Mutations in a minibinder against Pseudidiomarina YfcL

Target, the YfcL protein from Pseudidiomarina: MQELEQVFDQAVVDGDDDELFASGYLRGHFDLVVAQLELQDQRAAAAVLPAVQASLDANKHELAPADQQHIADLMAKLARV

Starting minibinder: SSENSSESAETVIAKLKKLVRFAKLVSKIAAREIKIFKVIRERFGPDSPRFRNFAQPYIKFMLKLVKLLKEEAEAAQQ

Predicted complex (target, then binder):
């Protein structure tokens, strides 16, 4: 979890406008998923990113295609941590 | 006409401990999300279309988070 937090923090510090937007939007989905899993007593860290992807898929119509790509790129970075 | 009086003290304490733990998690999340919201507002400007496109779904996430806390509090009353 600390490694994932570092990816988000780096986007705030070093990110251009697109990276900052993507990190902020993705953080919202991430935080909600973490809260939902906590209520379900889910302890598996491996459950987090698949649930975030499902949440993103359910809401991707809110975003322009370019921002969808920026978010996908950030998800790929999180998956490598 | 509540069923709360039928619960043991041990059960009530366990529900309250879970609620307090979850409320602490929600508070930590909310503080971070407010900080990020302000950074993005400053970067893009409060009147920009880009900020509007960020803010609307972000506020929705915060409202869903509050709803989860309310539901947990209601579960503690049962």
């Amino acid at each position: 979890m600390q490694e994932l937090e570092q990816v988000f923090d780096q986007a705030v510090v070093d990110g251009d406008d697109d990276e900052l937007f993507a990190s902020g939007y993705l953080r919202g989905h991430f935080d909600l998923v973490v809260a939902q899993l906590e209520l379900q007593d889910q302890r598996a860290a491996a459950a987090v990113l698949p649930a975030v992807q499902a949440s993103l898929d359910a809401n991707k119509h809110e975003l322009a295609p370019a921002d969808q790509q920026h978010i996908a790129d950030l998800m790929a970075k999180l998956a490598r941590v | 006409s509540s069923e709360n009086s039928s619960e043991s003290a041990e059960t009530v304490i366990a529900k309250l401990k879970k609620l307090v733990r979850f409320a602490k998690l929600v508070s930590k999340i909310a503080a971070r999300e407010i900080k990020i919201f302000k950074v993005i507002r400053e970067r893009f400007g409060p009147d920009s279309p880009r900020f509007r496109n960020f803010a609307q779904p972000y506020i929705k996430f915060m409202l869903k988070l509050v709803k989860l806390l309310k539901e947990e509090a209601e579960a503690a009353q049962q």

Every structure described here, and every gain, loss or lack of change in binding, was computed rather than measured.

The first variant, V39K with K64W, increased predicted affinity over the starting design. On the binder's second helix, K64 had touched only target L32, whereas tryptophan spread across L32, A35, Q36 and L39, a largely nonpolar patch that plausibly suited a broad ring. On the first helix, K39 kept valine's contact with target L20 and also reached V12. Either mutation could have supplied the gain, and both were carried forward in the current lead.

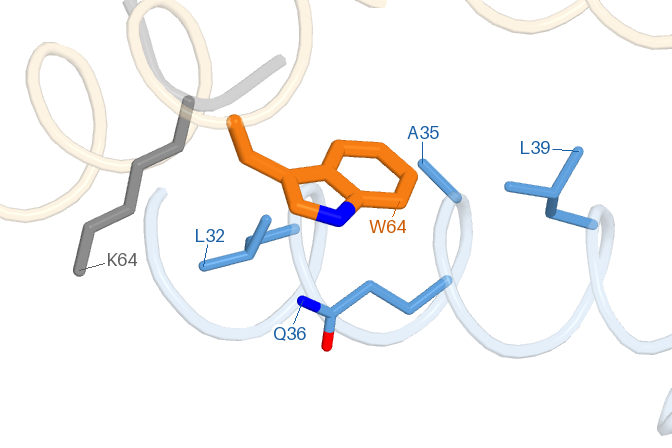
Binder mutation K64W, with the old side chain in gray, the new one in orange and target L32, A35, Q36 and L39 in blue. In every panel, a dashed line is a polar contact in that particular model; only those that persist from model to model count as bonds in the text.

With I29D and K60P, predicted affinity decreased sharply. Binder I29 had rested against target D31, while K60 had touched target L32 and hydrogen-bonded to N59. The variant could not be placed reliably, so the explanation is an inference: aspartate probably repelled D31, and proline probably disrupted the second helix.

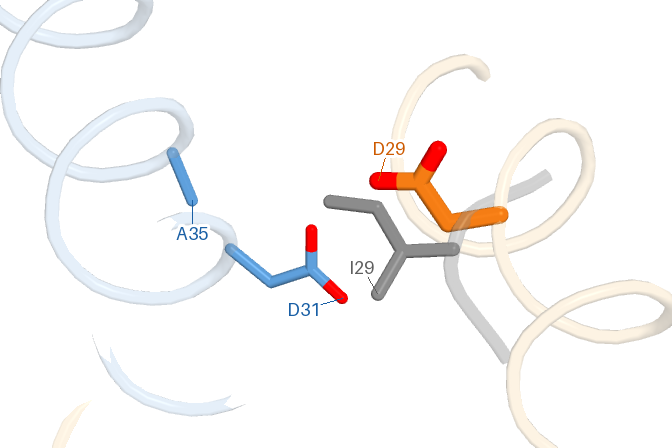
Binder mutation I29D, shown with target D31 and A35.

K39Q with Y58F made the binder less likely to bind, by the model. Binder Y58 had lain over target G24 and G28 and hydrogen-bonded to their backbone, which glycine leaves accessible. Phenylalanine, lacking the hydroxyl, held no lasting contact. Binder Q39 only grazed target V12 and no longer reached L20, so both changes may have contributed.

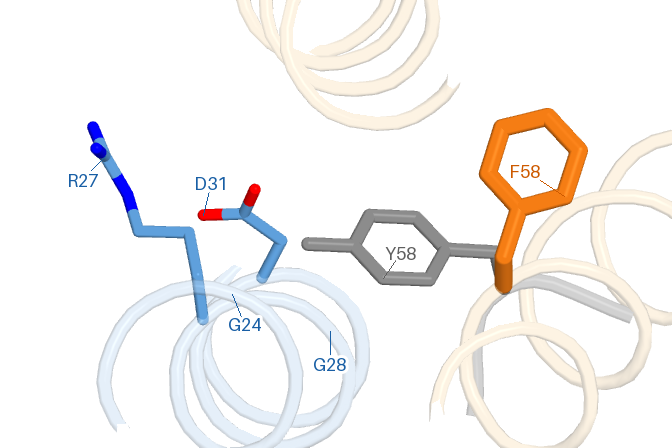
Binder mutation Y58F, with target G24, R27, G28 and D31.

Pairing R50N with W64S decreased predicted affinity. Binder R50, on the second helix, had formed salt bridges with target D18 and D67 and leaned on F21; the shorter, neutral asparagine merely brushed F21. Serine at 64 kept only target L32 from the patch that tryptophan had covered. The variant thus gave up both charge pairing and nonpolar contact.

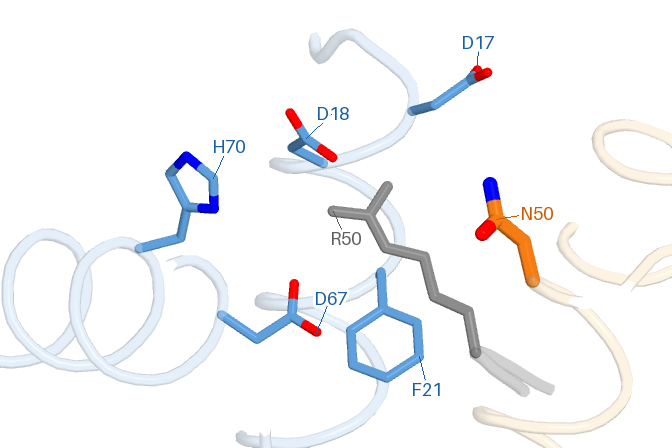
Binder mutation R50N, with target D17, D18, F21, D67 and H70.

The variant carrying R21W and I40R was far less likely to bind, by the model, and had no dependable bound structure. In the current lead, binder R21 formed salt bridges with target E38 and D41, and binder I40 sat against target L20. Tryptophan could not replace those ionic pairs, and arginine probably fitted poorly beside the leucine.

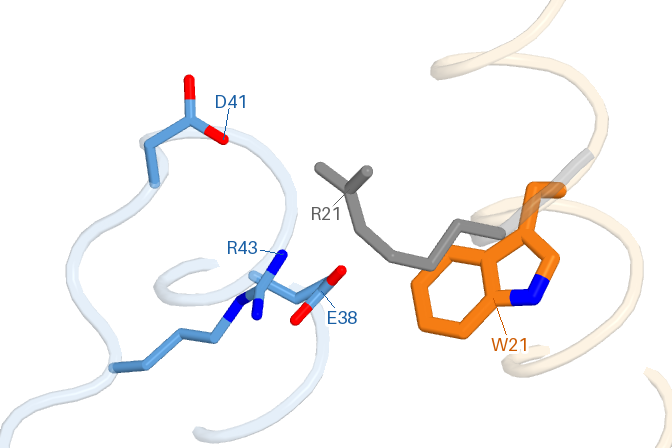
Binder mutation R21W, with the variant overlaid on the earlier design's pose beside target E38, D41 and R43.

F44E and Y58V together caused a large decrease in predicted affinity. Binder F44, late in the first helix, had covered target D17, L20 and F21. No reliable complex emerged, but glutamate would have brought negative charge to a partly nonpolar, partly acidic site, and valine could not have made the hydrogen bonds of binder Y58.

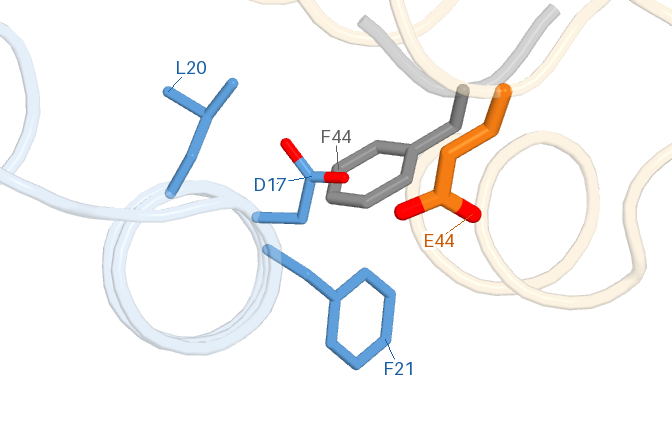
Binder mutation F44E, with target D17, L20 and F21.

Predicted affinity fell steeply with E33F and F61Y. Phenylalanine at 33 removed a negative charge near target D31 but found no stable contact. Binder F61 had lain against target D31, L32 and A35, whereas tyrosine met G28 and L32. Nearby, binder Y58 lost its hydrogen bonds to the target backbone, suggesting that the added hydroxyl may have disturbed the seating of the second helix.

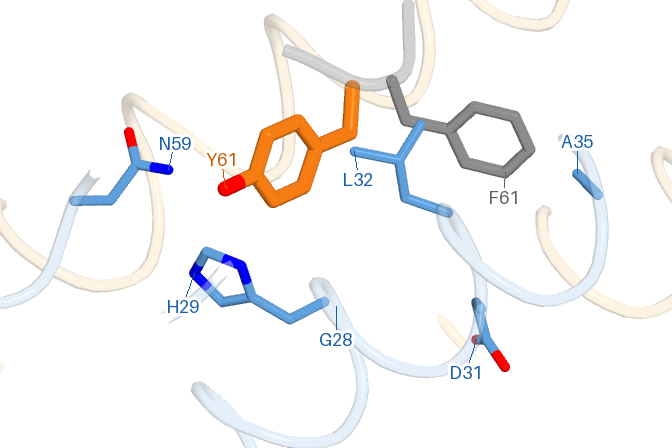
Binder mutation F61Y, with target G28, H29, D31, L32, A35 and N59.

V20R with I29M made the binder more likely to bind, by the model. Where isoleucine had touched only target D31, the longer, flexible methionine also reached V34 and A35, and binder Y58 gained contact with target R27. Binder position 20 stayed clear of the target before and after, making M29 the likelier cause, although it was not tested alone. Both mutations joined V39K and K64W in the current lead.

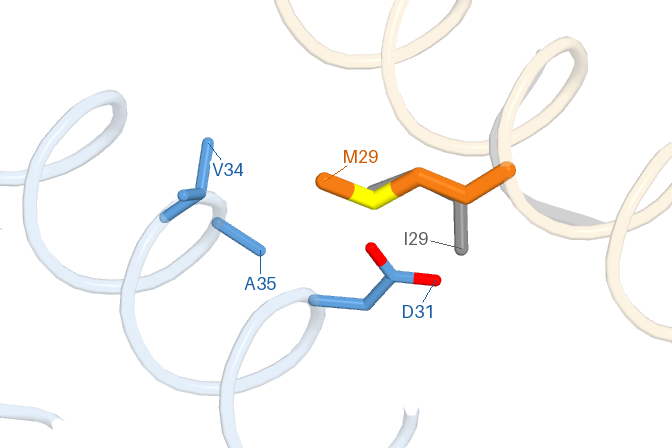
Binder mutation I29M, with target D31, V34 and A35.

Adding E33Q and N53F to that lead decreased predicted affinity. Binder Q33 replaced a like-charge approach to target D31 with a hydrogen bond. On the second helix, F53 kept asparagine's contacts with target F21 and L63 and added E62. Both changes looked favorable locally, and the contacts did not explain the result.

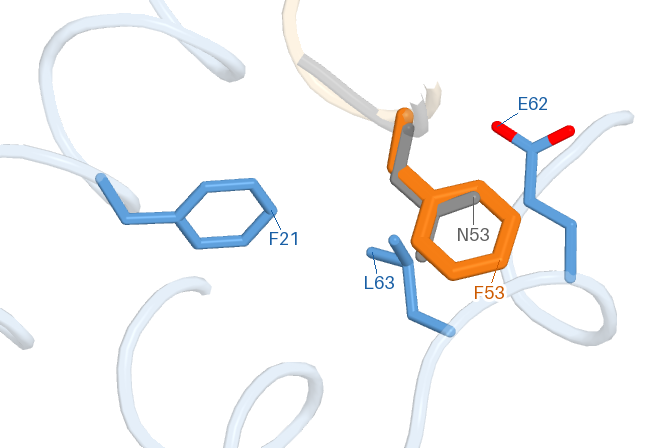
Binder mutation N53F, with target F21, E62 and L63.

The adjacent mutations Q56R and P57H left the binder less likely to bind, by the model. Binder Q56 had touched target E62, but arginine found no steady partner despite its opposite charge. Binder P57 had fitted against target Y25, G28 and H29; histidine kept Y25 and hydrogen-bonded to E62 but left G28 and H29. The compact proline may have matched this surface better.

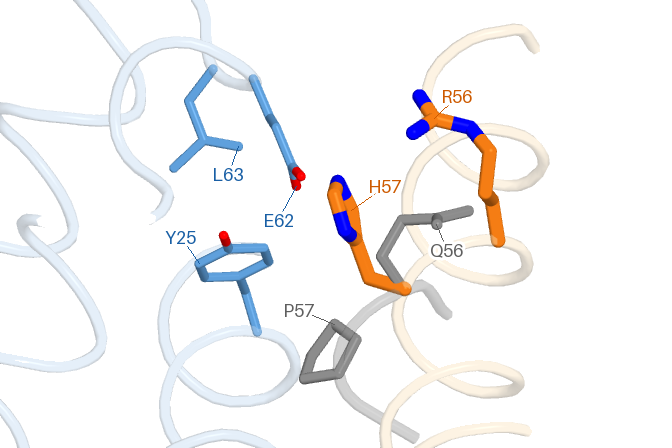
Binder mutations P57H and Q56R, with the old binder overlaid on the new pose beside target Y25, E62 and L63.

Combining F44M with N53F greatly decreased predicted affinity. Methionine at 44 retained target D17 and F21 but lost L20, while F53 again added target E62. Binder Y58 also lost contact with target R27. The aromatic ring at 44 probably filled its site better, though the cost could not be divided between the mutations.

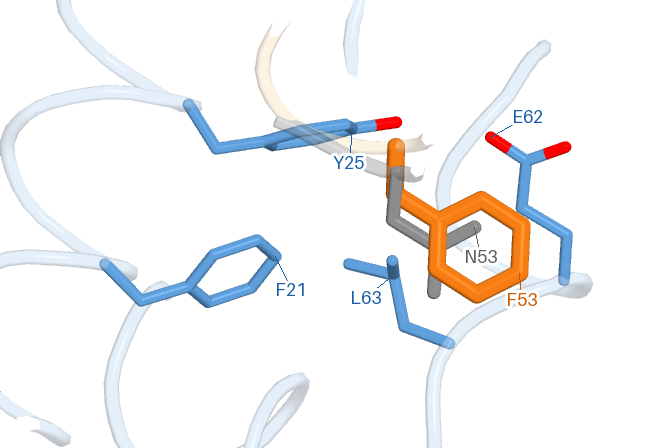
Binder mutation N53F, with target F21, Y25, E62 and L63.

By the model, R21K with F61L was much less likely to bind. Lysine at 21 kept the salt bridge to target E38 but not to D41, and leucine at 61 kept target D31 and L32 but not A35. Preserving charge and hydrophobicity was apparently not enough, perhaps because arginine's broad tip and phenylalanine's ring spanned more of the target.

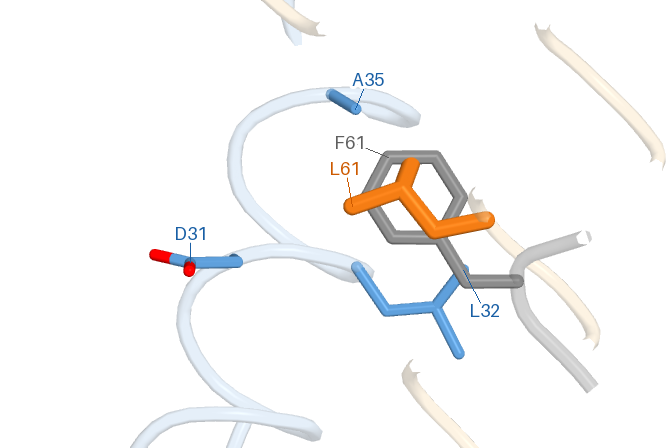
Binder mutation F61L, with target D31, L32 and A35.

When F44M was paired with P57H, predicted affinity decreased. Binder M44 touched only target D17, losing both L20 and F21. Binder H57 hydrogen-bonded to target E62 and touched Y25 and L63, again at the expense of G28 and H29. The new polar contact seemingly did not repay the lost packing.

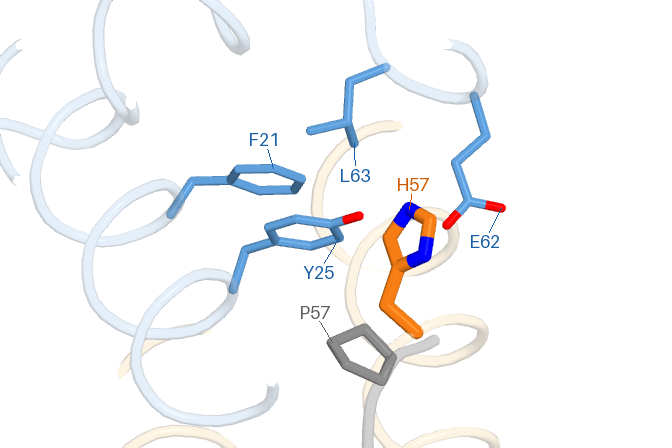
Binder mutation P57H, with the old binder overlaid on the new pose beside target F21, Y25, E62 and L63.

F44M with A75K lowered predicted affinity. Position 75, near the binder's C-terminus, made no lasting target contact as either residue, while M44 once more lost target L20. This was the clearest sign that phenylalanine mattered at 44, although an indirect effect of K75 could not be excluded.

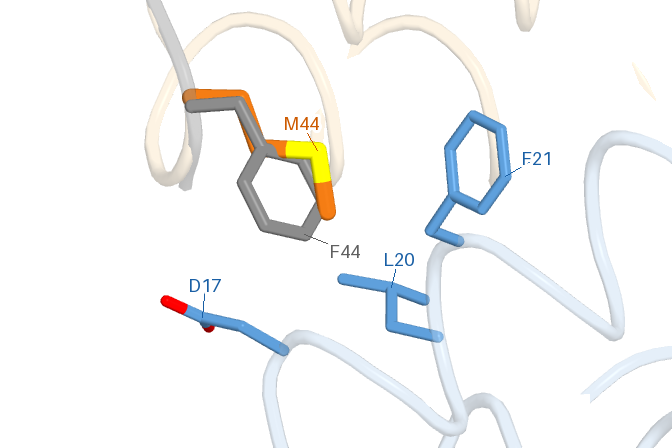
Binder mutation F44M, with target D17, L20 and F21.

F22S and E33V made binding far less likely, by the model. On the first helix, F22 had covered target A35 and L39, but the small, polar serine reached only L39. Valine at 33 did not engage the target. Farther along the helix, binder I40 and F44 both lost target L20, hinting at a wider shift in the fit.

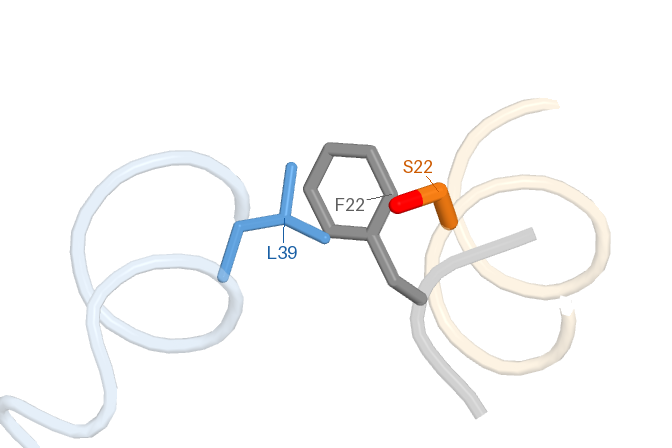
Binder mutation F22S, with the old binder overlaid on the new pose beside target L39.

With M29K and P57K, predicted affinity dropped by a large margin. Binder K29 gained a salt bridge to target D31 and kept V34 but lost A35. Binder K57 touched target Y25 and E62 and, like histidine, left G28 and H29, while binder N53 lost target F21 and L63. Close nonpolar fit appeared to be worth more here than added positive charge.

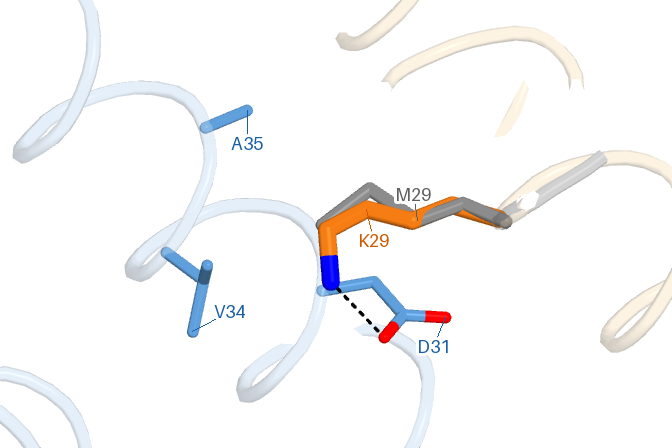
Binder mutation M29K, with target D31, V34 and A35.

R21I with R50P sharply decreased predicted affinity. The model settled on no trustworthy arrangement, but the mutations removed the arginines that had paired with target E38 and D41 at one end of the interface and D18 and D67 at the other. Proline may also have distorted the second helix.

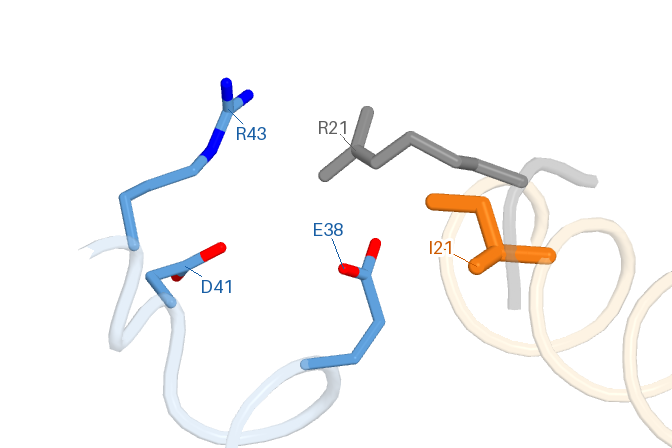
Binder mutation R21I, with the variant overlaid on the earlier design's pose beside target E38, D41 and R43.

The L25Y and F61V variant was much less likely to bind, by the model. Binder L25 had rested on target E38; tyrosine instead met V34 and A35 and hydrogen-bonded to the D31 backbone. Binder M29 lost target V34, possibly crowded out by the new ring. Valine at 61, shorter and less suited to a helix than phenylalanine, kept target L32 and A35 but lost D31.

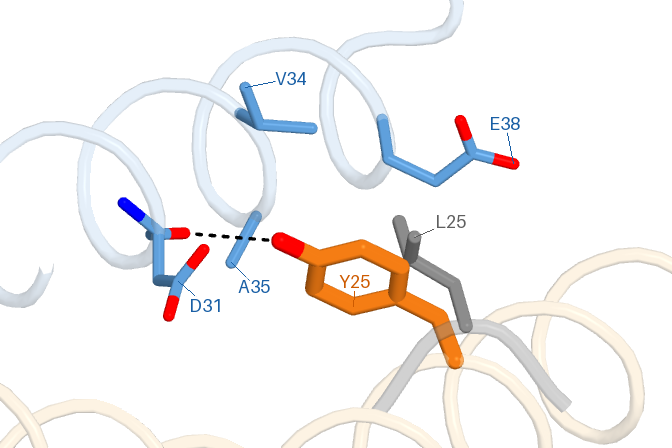
Binder mutation L25Y, with target D31, V34, A35 and E38.

The best design overall carried V20R, I29M, V39K and K64W. Its interface was modelled with confidence, and its predicted affinity was far above that of the starting design.

Final minibinder: SSENSSESAETVIAKLKKLRRFAKLVSKMAAREIKIFKKIRERFGPDSPRFRNFAQPYIKFMLWLVKLLKEEAEAAQQ

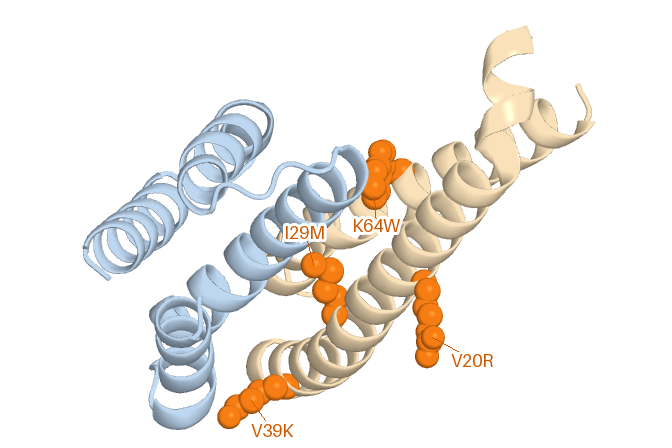
The final complex, with the target in pale blue, the binder in pale orange and side chains that differ from the start as orange spheres.

The predictions favored a binder that covered the target's nonpolar stretch from L32 to L39 with large side chains: F22, M29, F61 and W64. They also favored binder F44 against target L20 and F21, with K39 and I40 sharing L20. Between these patches, a compact P57 and a Y58 able to hydrogen-bond to backbone suited the surface around target G24 and G28. At the ends, arginine was preferred at binder position 21, facing target E38 and D41, and at 50, facing target D18 and D67. Because mutations came in pairs, each of these preferences remains an inference.

The predictions argued against shrinking the binder's aromatic residues, adding a hydroxyl at 61 or removing it at 58, placing acidic residues at 29 or 44, and introducing new prolines into the second helix. No variant replacing binder E33 improved predicted affinity, despite its closeness to target D31, and variants that gained a hydrogen bond or salt bridge while giving up the close fit at 29, 57 or 61 were disfavored.